# A Nanobody Against a Gamma-Butyrobetaine Hydroxylase-Like Domain

A glutamine on one of the target's strands was the most distinctive residue of this site, because its amide could both donate and accept hydrogen bonds and lay within reach of more than one binder loop. The target was a gamma-butyrobetaine hydroxylase-like N-terminal domain-containing protein from Bradymonadales, and the binder was a nanobody of 124 residues.

Target sequence: MGYVPHPTEIEYKSAQRALRMSFSDDHESVYPTRYLRGFCPCARCQGHTSGPHRFIEHEPAQAEVVDVRQVGNYAINIVFADGHDTGIYSFQRLRELCPCPRCMPTGLKDEYR

Starting nanobody: QVQLQESGGGLEQAGDSLRLSCAASGLTSSNYGMGWFRQAPGKEREFVAYINWSGDLRYYTNSVKGRFTISRDNAKNTVYLQMNSLKPEDTAVYYCARIENGRLIFSAKSYDYWGQGTQVTVSS

This is the structural model for those sequences.
Amino acid sequence: MGYVPHPTEIEYKSAQRALRMSFSDDHESVYPTRYLRGFCPCARCQGHTSGPHRFIEHEPAQAEVVDVRQVGNYAINIVFADGHDTGIYSFQRLRELCPCPRCMPTGLKDEYR
Amino acid sequence: QVQLQESGGGLEQAGDSLRLSCAASGLTSSNYGMGWFRQAPGKEREFVAYINWSGDLRYYTNSVKGRFTISRDNAKNTVYLQMNSLKPEDTAVYYCARIENGRLIFSAKSYDYWGQGTQVTVSS
Repeated sequence: MGYVPHPTEIEYKSAQRALRMSFSDDHESVYPTRYLRGFCPCARCQGHTSGPHRFIEHEPAQAEVVDVRQVGNYAINIVFADGHDTGIYSFQRLRELCPCPRCMPTGLKDEYR
Repeated sequence: QVQLQESGGGLEQAGDSLRLSCAASGLTSSNYGMGWFRQAPGKEREFVAYINWSGDLRYYTNSVKGRFTISRDNAKNTVYLQMNSLKPEDTAVYYCARIENGRLIFSAKSYDYWGQGTQVTVSS
């Protein structure tokens, strides 16, 4: 019987400006930090609509990860170098955002990198 | 009162392995994470690894990923750091520390209880 995948390991790759995550189903995800920052889910970034989130461009240095908090057993909060820390990234949402070839066959747009 | 005691440090050669243990006592029942930090002579204490209460979420600093593994045994109130492929750059005093859920994980200031430290020395 399958189970809902949860993260088993998280690493911030500062030189590559990427957050790497491993999940319980052996899936690996690598998120450019500009991609995570640009799709920050908080109301300040996305507004109060229920529609698809929009990418908001940031400079690479603004989107570097400074720290992380665990939120309950379901999410992380990411603190970015520009001081932005209001986004809560659920593990489900992070899995939906995975840019690997299996999850995103069209590939991640260059502007999100 | 919460007390943490590290053990398992020692003198090793590059390429060797070492396992550190951190035994906790005096804990009240609450979900908490545990971290390992290290401090080399003349340097600031730096984050090495973190594990949450259930053990299903772990973080590592970039320089140890793939070589070190954090784990915990809640029945024994003990956290481990398995250190493989040791390098001279790993030479430091290693500290374990406790963190409440919801605090900033990479920041030493977020950790409310600390062990006394155990020395790891790696010669080339």

Residues were numbered sequentially along each chain, not by an antibody scheme. All structures and changes in binding described here were computed by a predictive model, and none was measured.

In the starting complex, the binder's CDR2 and adjoining framework lay along the target's H6 to K13, with R58 and Y60 hydrogen bonding backbone to backbone with target I10. The binder's Y50 and N52 formed hydrogen bonds to the glutamine, Q70, while CDR3 ran beside the target's D67, V68 and R69. Each trial made one substitution in the current lead, the best design up to that point, and was compared with it.

## CDR2 and CDR3 around target V68

Trial 1 changed L to I at position 104, in CDR3, and predicted affinity fell sharply. The leucine had rested against the target's D67 and R69, whereas the variant could not be placed on the target reliably. Isoleucine is just as hydrophobic but branches at the beta carbon, next to the backbone. That shape may have disturbed the loop where its next residue, I105, paired with the target's strand.

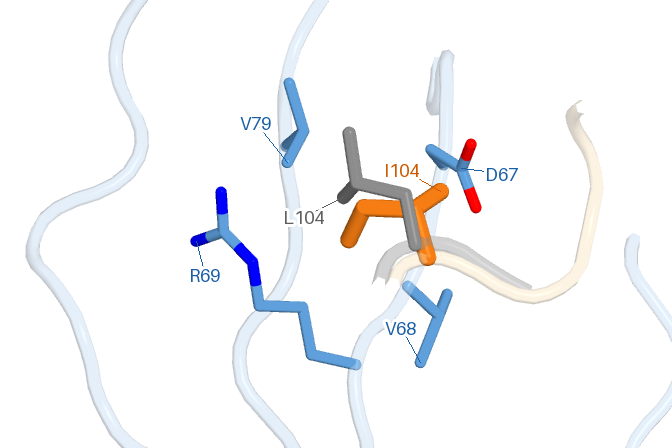
L to I at position 104, laid onto the earlier design's pose, with the old side chain in gray, the new one in orange and target D67, V68, R69 and V79 in blue. These views use one predicted model apiece and draw its polar contacts as dashes; the text follows the consensus of the predictions, so the two can differ.

In trial 2, Y to R at position 59 was predicted to destabilize the complex severely. This CDR2 tyrosine had lain against the target's I10 and V68, bridging the site's two strands, and no dependable binding geometry emerged with arginine. A flat aromatic ring covers such aliphatic side chains well, while a charged group is costly to bury among them.

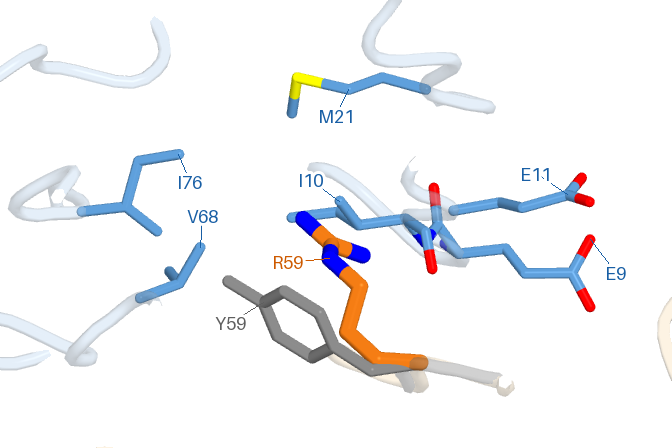
Y to R at position 59, overlaid on the earlier pose, with target E9, I10, E11, M21, V68 and I76.

Trial 3 substituted G to A at position 102, with a large drop in predicted affinity. The CDR3 glycine had only grazed the target's R69 and Q70, yet an added methyl group left the model unsure of the binding mode. Glycine can adopt backbone angles that are unfavorable for other residues, so the loop may have needed that freedom, or simply the empty space.

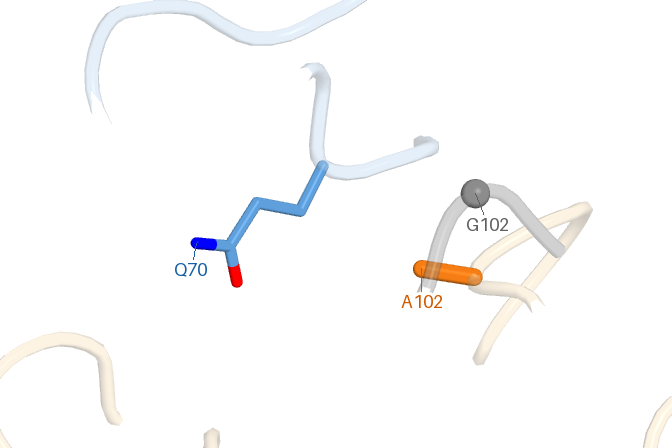
G to A at position 102, overlaid on the earlier pose, with target Q70.

With Y to K at position 59, in trial 4, predicted affinity fell steeply. As with arginine, the tyrosine's contacts with target I10 and V68 gave way to an uncertain arrangement. Although the target's acidic E9 and E11 were nearby, the results together suggested that this position served a hydrophobic patch, where a flexible cation was a poor substitute for a ring.

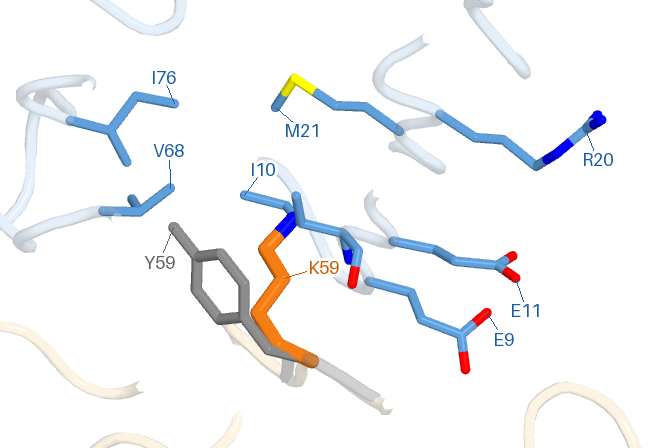
Y to K at position 59, overlaid on the earlier pose, with target E9, I10, E11, R20, M21, V68 and I76.

Trial 5, R to P at position 103, was predicted to destabilize the complex greatly. The arginine had made only glancing contact with the target's V68 and R69, and the proline variant had no trustworthy placement. Lost side-chain contacts hardly explained this. More plausibly, proline's ring and missing amide hydrogen distorted CDR3. The starting design therefore remained the current lead.

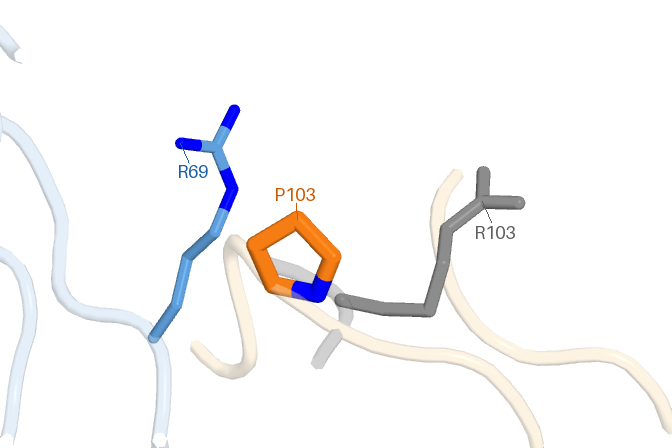
R to P at position 103, overlaid on the earlier pose, with target R69.

## The loops beside target D67, H6 and Q70

Trial 6 changed F to A at position 106, and predicted affinity rose. The phenylalanine had leaned on the target's D67 and V68 while its backbone hydrogen bonded to D67. Alanine gave up the ring contacts but kept the bond. Elsewhere, the binder's I105 settled against target V68, and its R58 gained a salt bridge with target E9. The ring may have been keeping the binder from seating closely. The variant became the current lead.

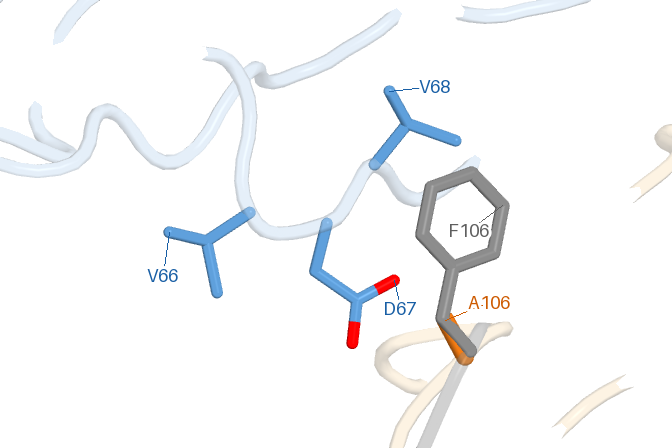
F to A at position 106, with target V66, D67 and V68.

In trial 7, D to N at position 56 was predicted to stabilize the complex, and it too was carried forward. Both side chains touched the target's H6, and the only new interaction was a distant hydrogen bond from binder N62 to target S14. Removing a negative charge may have helped near a strand bearing E9 and E11, but the local contacts did not explain the gain.

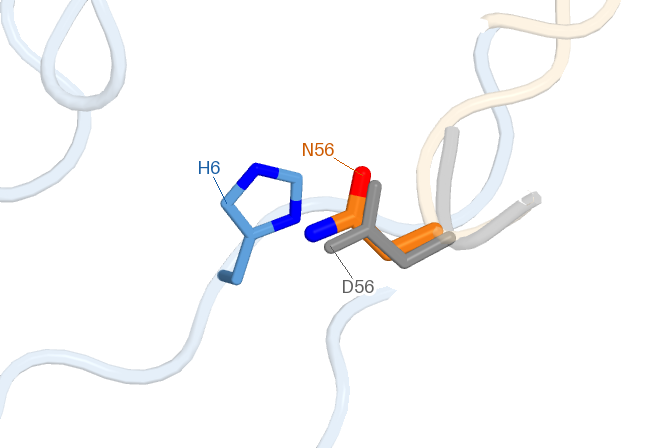
D to N at position 56, with target H6.

Trial 8 introduced L to F at position 104, and predicted affinity dropped a long way. The ring kept leucine's contacts with target D67 and R69 and also reached V68, N77 and V79. However, the binder lost the hydrogen bond from N52 to Q70, along with the contacts of N56 with H6 and N62 with K13. The bulkier residue apparently shifted the nanobody, enlarging one patch at the expense of others.

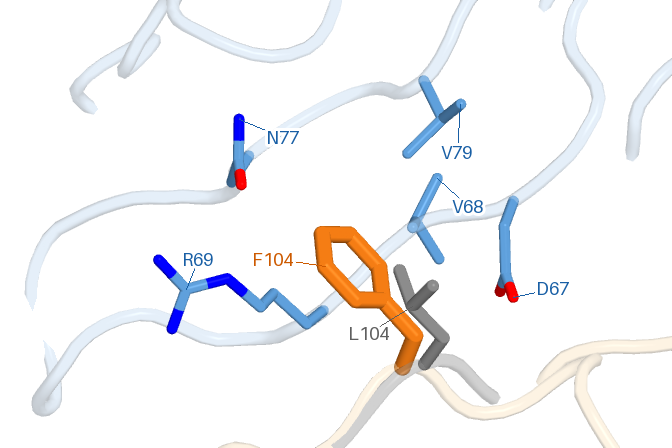
L to F at position 104, with target D67, V68, R69, N77 and V79.

N to D at position 52, in trial 9, raised predicted affinity. Like the asparagine, the aspartate hydrogen bonded to target Q70, but it also sat snugly against that residue. The binder's Y50 regained its own hydrogen bond to Q70, and W53 came to rest on Q70 and G72, while N62 let go of K13 and S14. A carboxylate is a strong acceptor for a glutamine's amide hydrogens and may have drawn CDR2 closer. The current lead now carried A106, N56 and D52.

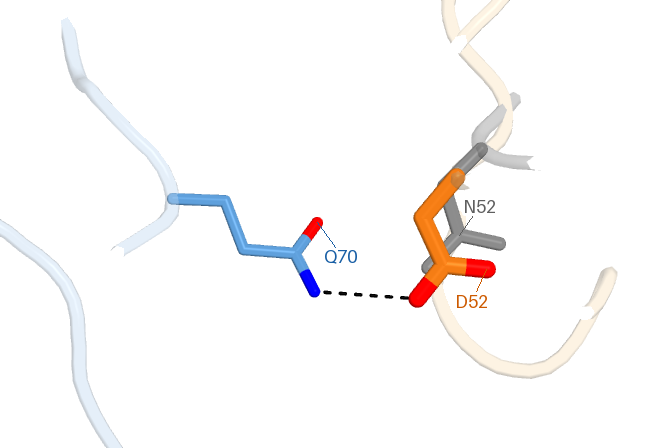
N to D at position 52, with target Q70.

## Target Q70 and the paired strands

Trial 10 tested G to W at position 102, which was predicted to destabilize the complex markedly. Where glycine had skimmed the target's R69 and Q70, tryptophan left the binder without a well-defined position. Since the much smaller alanine had fared similarly, the difficulty probably lay in having a side chain here at all.

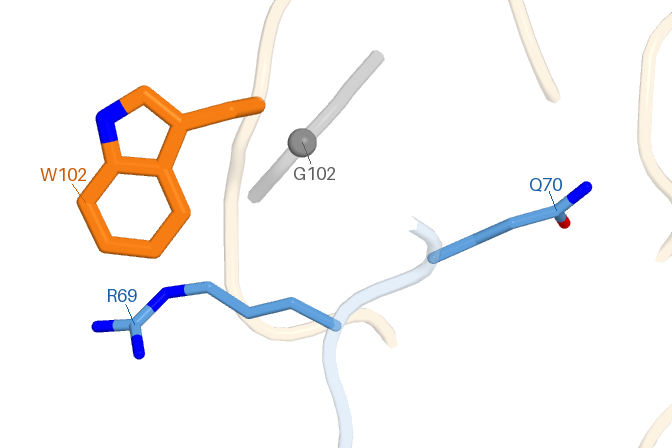
G to W at position 102, overlaid on the earlier pose, with target R69 and Q70.

In trial 11, R to K at position 58 left predicted affinity essentially unchanged. In the current lead, the arginine paired its backbone with those of target T8 and I10, made a further hydrogen bond to the T8 backbone and lay against E9. Lysine kept only the backbone pairing, while the binder's K65 picked up contact with E9. The pairing seemed to matter more than the choice of basic side chain. Arginine was retained.

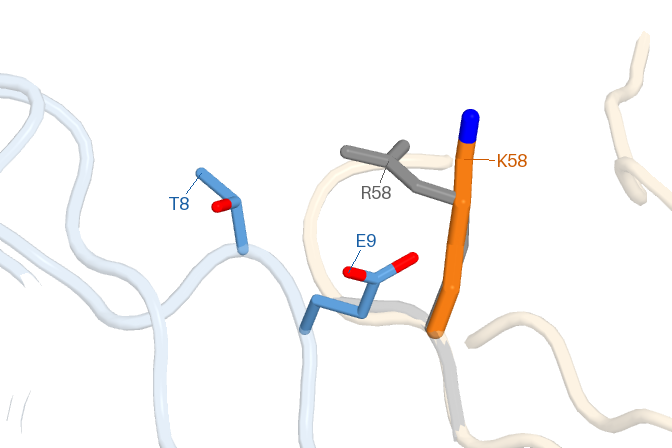
R to K at position 58, with target T8 and E9.

Trial 12 made the substitution D to G at position 52, and predicted affinity fell. Glycine lost the aspartate's hydrogen bond and close fit to target Q70. The binder's W53 also left Q70, Y59 left E11, and Y60 lost its backbone bond with I10. New hydrogen bonds from binder N62 to S14 and between the backbones of binder G102 and Q70 evidently did not compensate. This supported the idea that D52 helped position CDR2 as a whole.

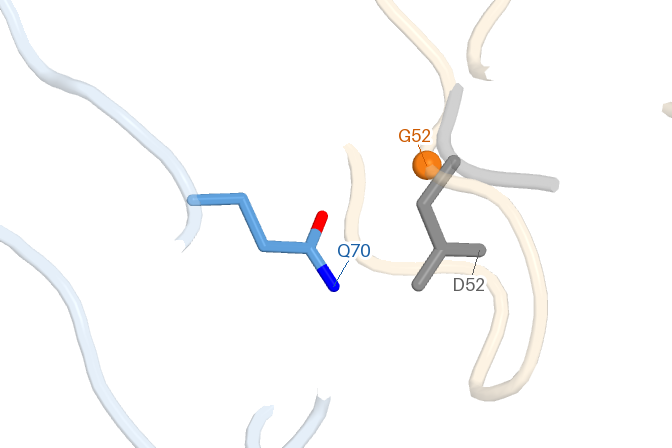
D to G at position 52, with target Q70.

I to V at position 105, in trial 13, was predicted to destabilize the complex. Valine preserved the backbone hydrogen bonds to target D67 and V68 but, being one carbon shorter, lost isoleucine's side-chain contacts with V68 and R69. The binder's D52 and W53 also disengaged from Q70, although L104 reached V79 and N62 bonded to S14. The extra carbon probably helped seat CDR3, and CDR2 with it.

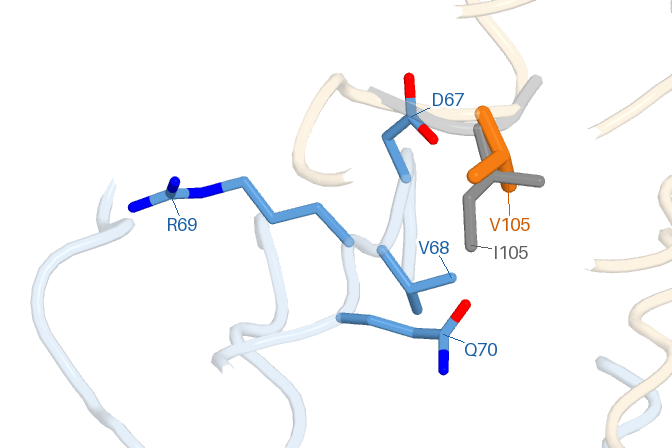
I to V at position 105, with target D67, V68, R69 and Q70.

## The leucines facing target R69 and P7

Trial 14 repeated L to I at position 104, now in the current lead, and predicted affinity again fell sharply. Leucine's contacts with target D67 and R69 were once more replaced by an unreliable placement. The substitutions adopted since trial 1 had not made this position any more tolerant of isoleucine.

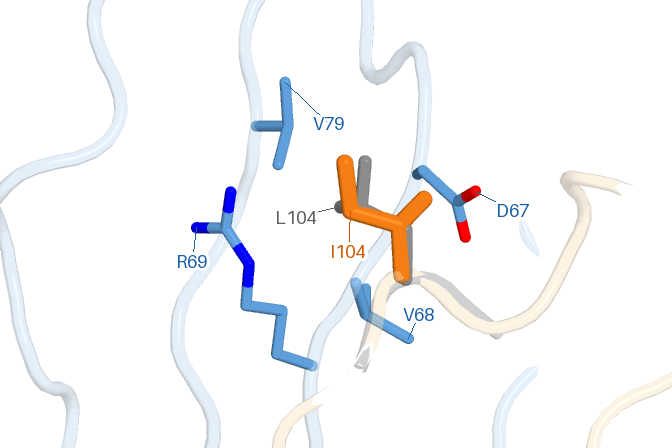
L to I at position 104, with target D67, V68, R69 and V79.

In trial 15, L to G at position 104 produced no appreciable change in predicted affinity, and leucine was kept. Glycine merely brushed target D67, V68 and R69, while binder I105 lost contact with R69 and Y60 lost its backbone bond with I10. In exchange, binder N101 hydrogen bonded to the backbone of G72, G102 paired with the Q70 backbone, and K65 touched E9. Leucine's contacts thus appeared replaceable, which suggested that isoleucine and phenylalanine had suffered because their shapes interfered with the fit.

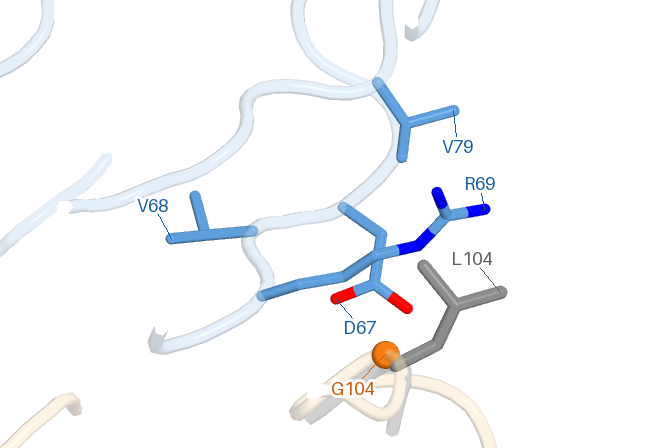
L to G at position 104, with target D67, V68, R69 and V79.

Trial 16 changed L to F at position 57, and predicted affinity fell steeply. This CDR2 leucine had nestled against target P7, T8, E9, I10 and Q70. Phenylalanine kept P7, I10 and Q70 and reached I76, but lost T8 and E9. The rigid ring may have fitted poorly beside the paired strand, although these modest contact changes did not fully explain so large a loss.

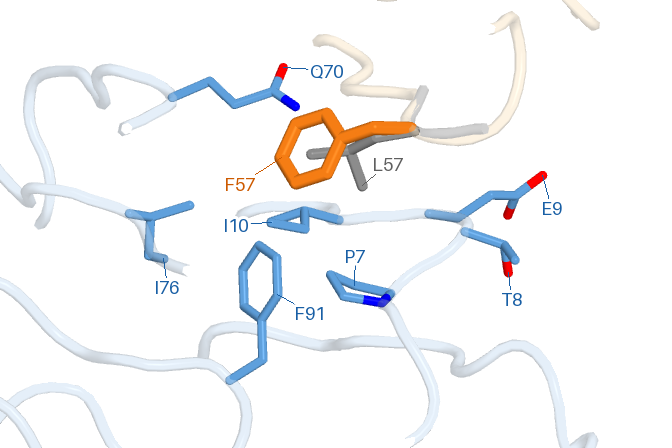
L to F at position 57, with target P7, T8, E9, I10, Q70, I76 and F91.

## The interface as a whole

The best design was the one from trial 9, combining F to A at position 106, D to N at position 56 and N to D at position 52. Its predicted affinity was far above that of the starting nanobody, and its interface was modelled with confidence.

Final nanobody: QVQLQESGGGLEQAGDSLRLSCAASGLTSSNYGMGWFRQAPGKEREFVAYIDWSGNLRYYTNSVKGRFTISRDNAKNTVYLQMNSLKPEDTAVYYCARIENGRLIASAKSYDYWGQGTQVTVSS

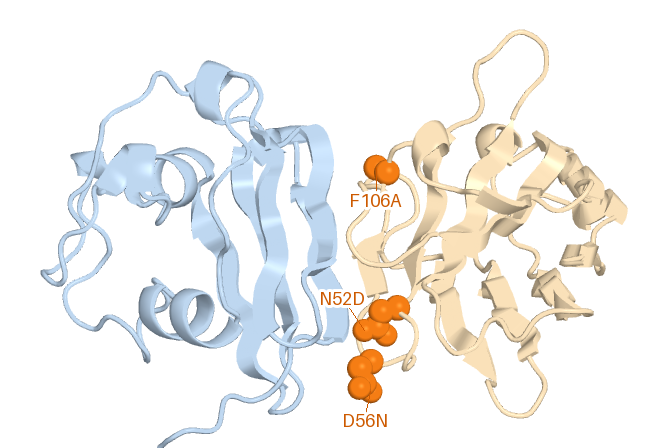
The whole final complex, with the target in pale blue, the binder in pale orange and the side chains that differ from the start as orange spheres.

The predictions favored a binder that paired backbones with both target strands, through R58 and Y60 along target T8 to I10, and through I105 at target V68, with binder residues 105 to 107 also bonding to D67. At target Q70 they favored an aspartate at binder position 52, supported by Y50 and W53. The hydrophobic surface around target I10, V68 and R69 was best served by leucine at position 57, tyrosine at 59 and isoleucine at 105. Alanine was preferred to phenylalanine at 106 and asparagine to aspartate at 56, while position 58 accepted arginine or lysine and position 104 accepted leucine or glycine.

The predictions argued against a positive charge at position 59, proline at 103, isoleucine at 104, phenylalanine at 57 or 104, trimming the side chains at 52 or 105, and giving up the glycine at 102. Overall, they favored side chains that let both loops sit closely on the target's strands at once.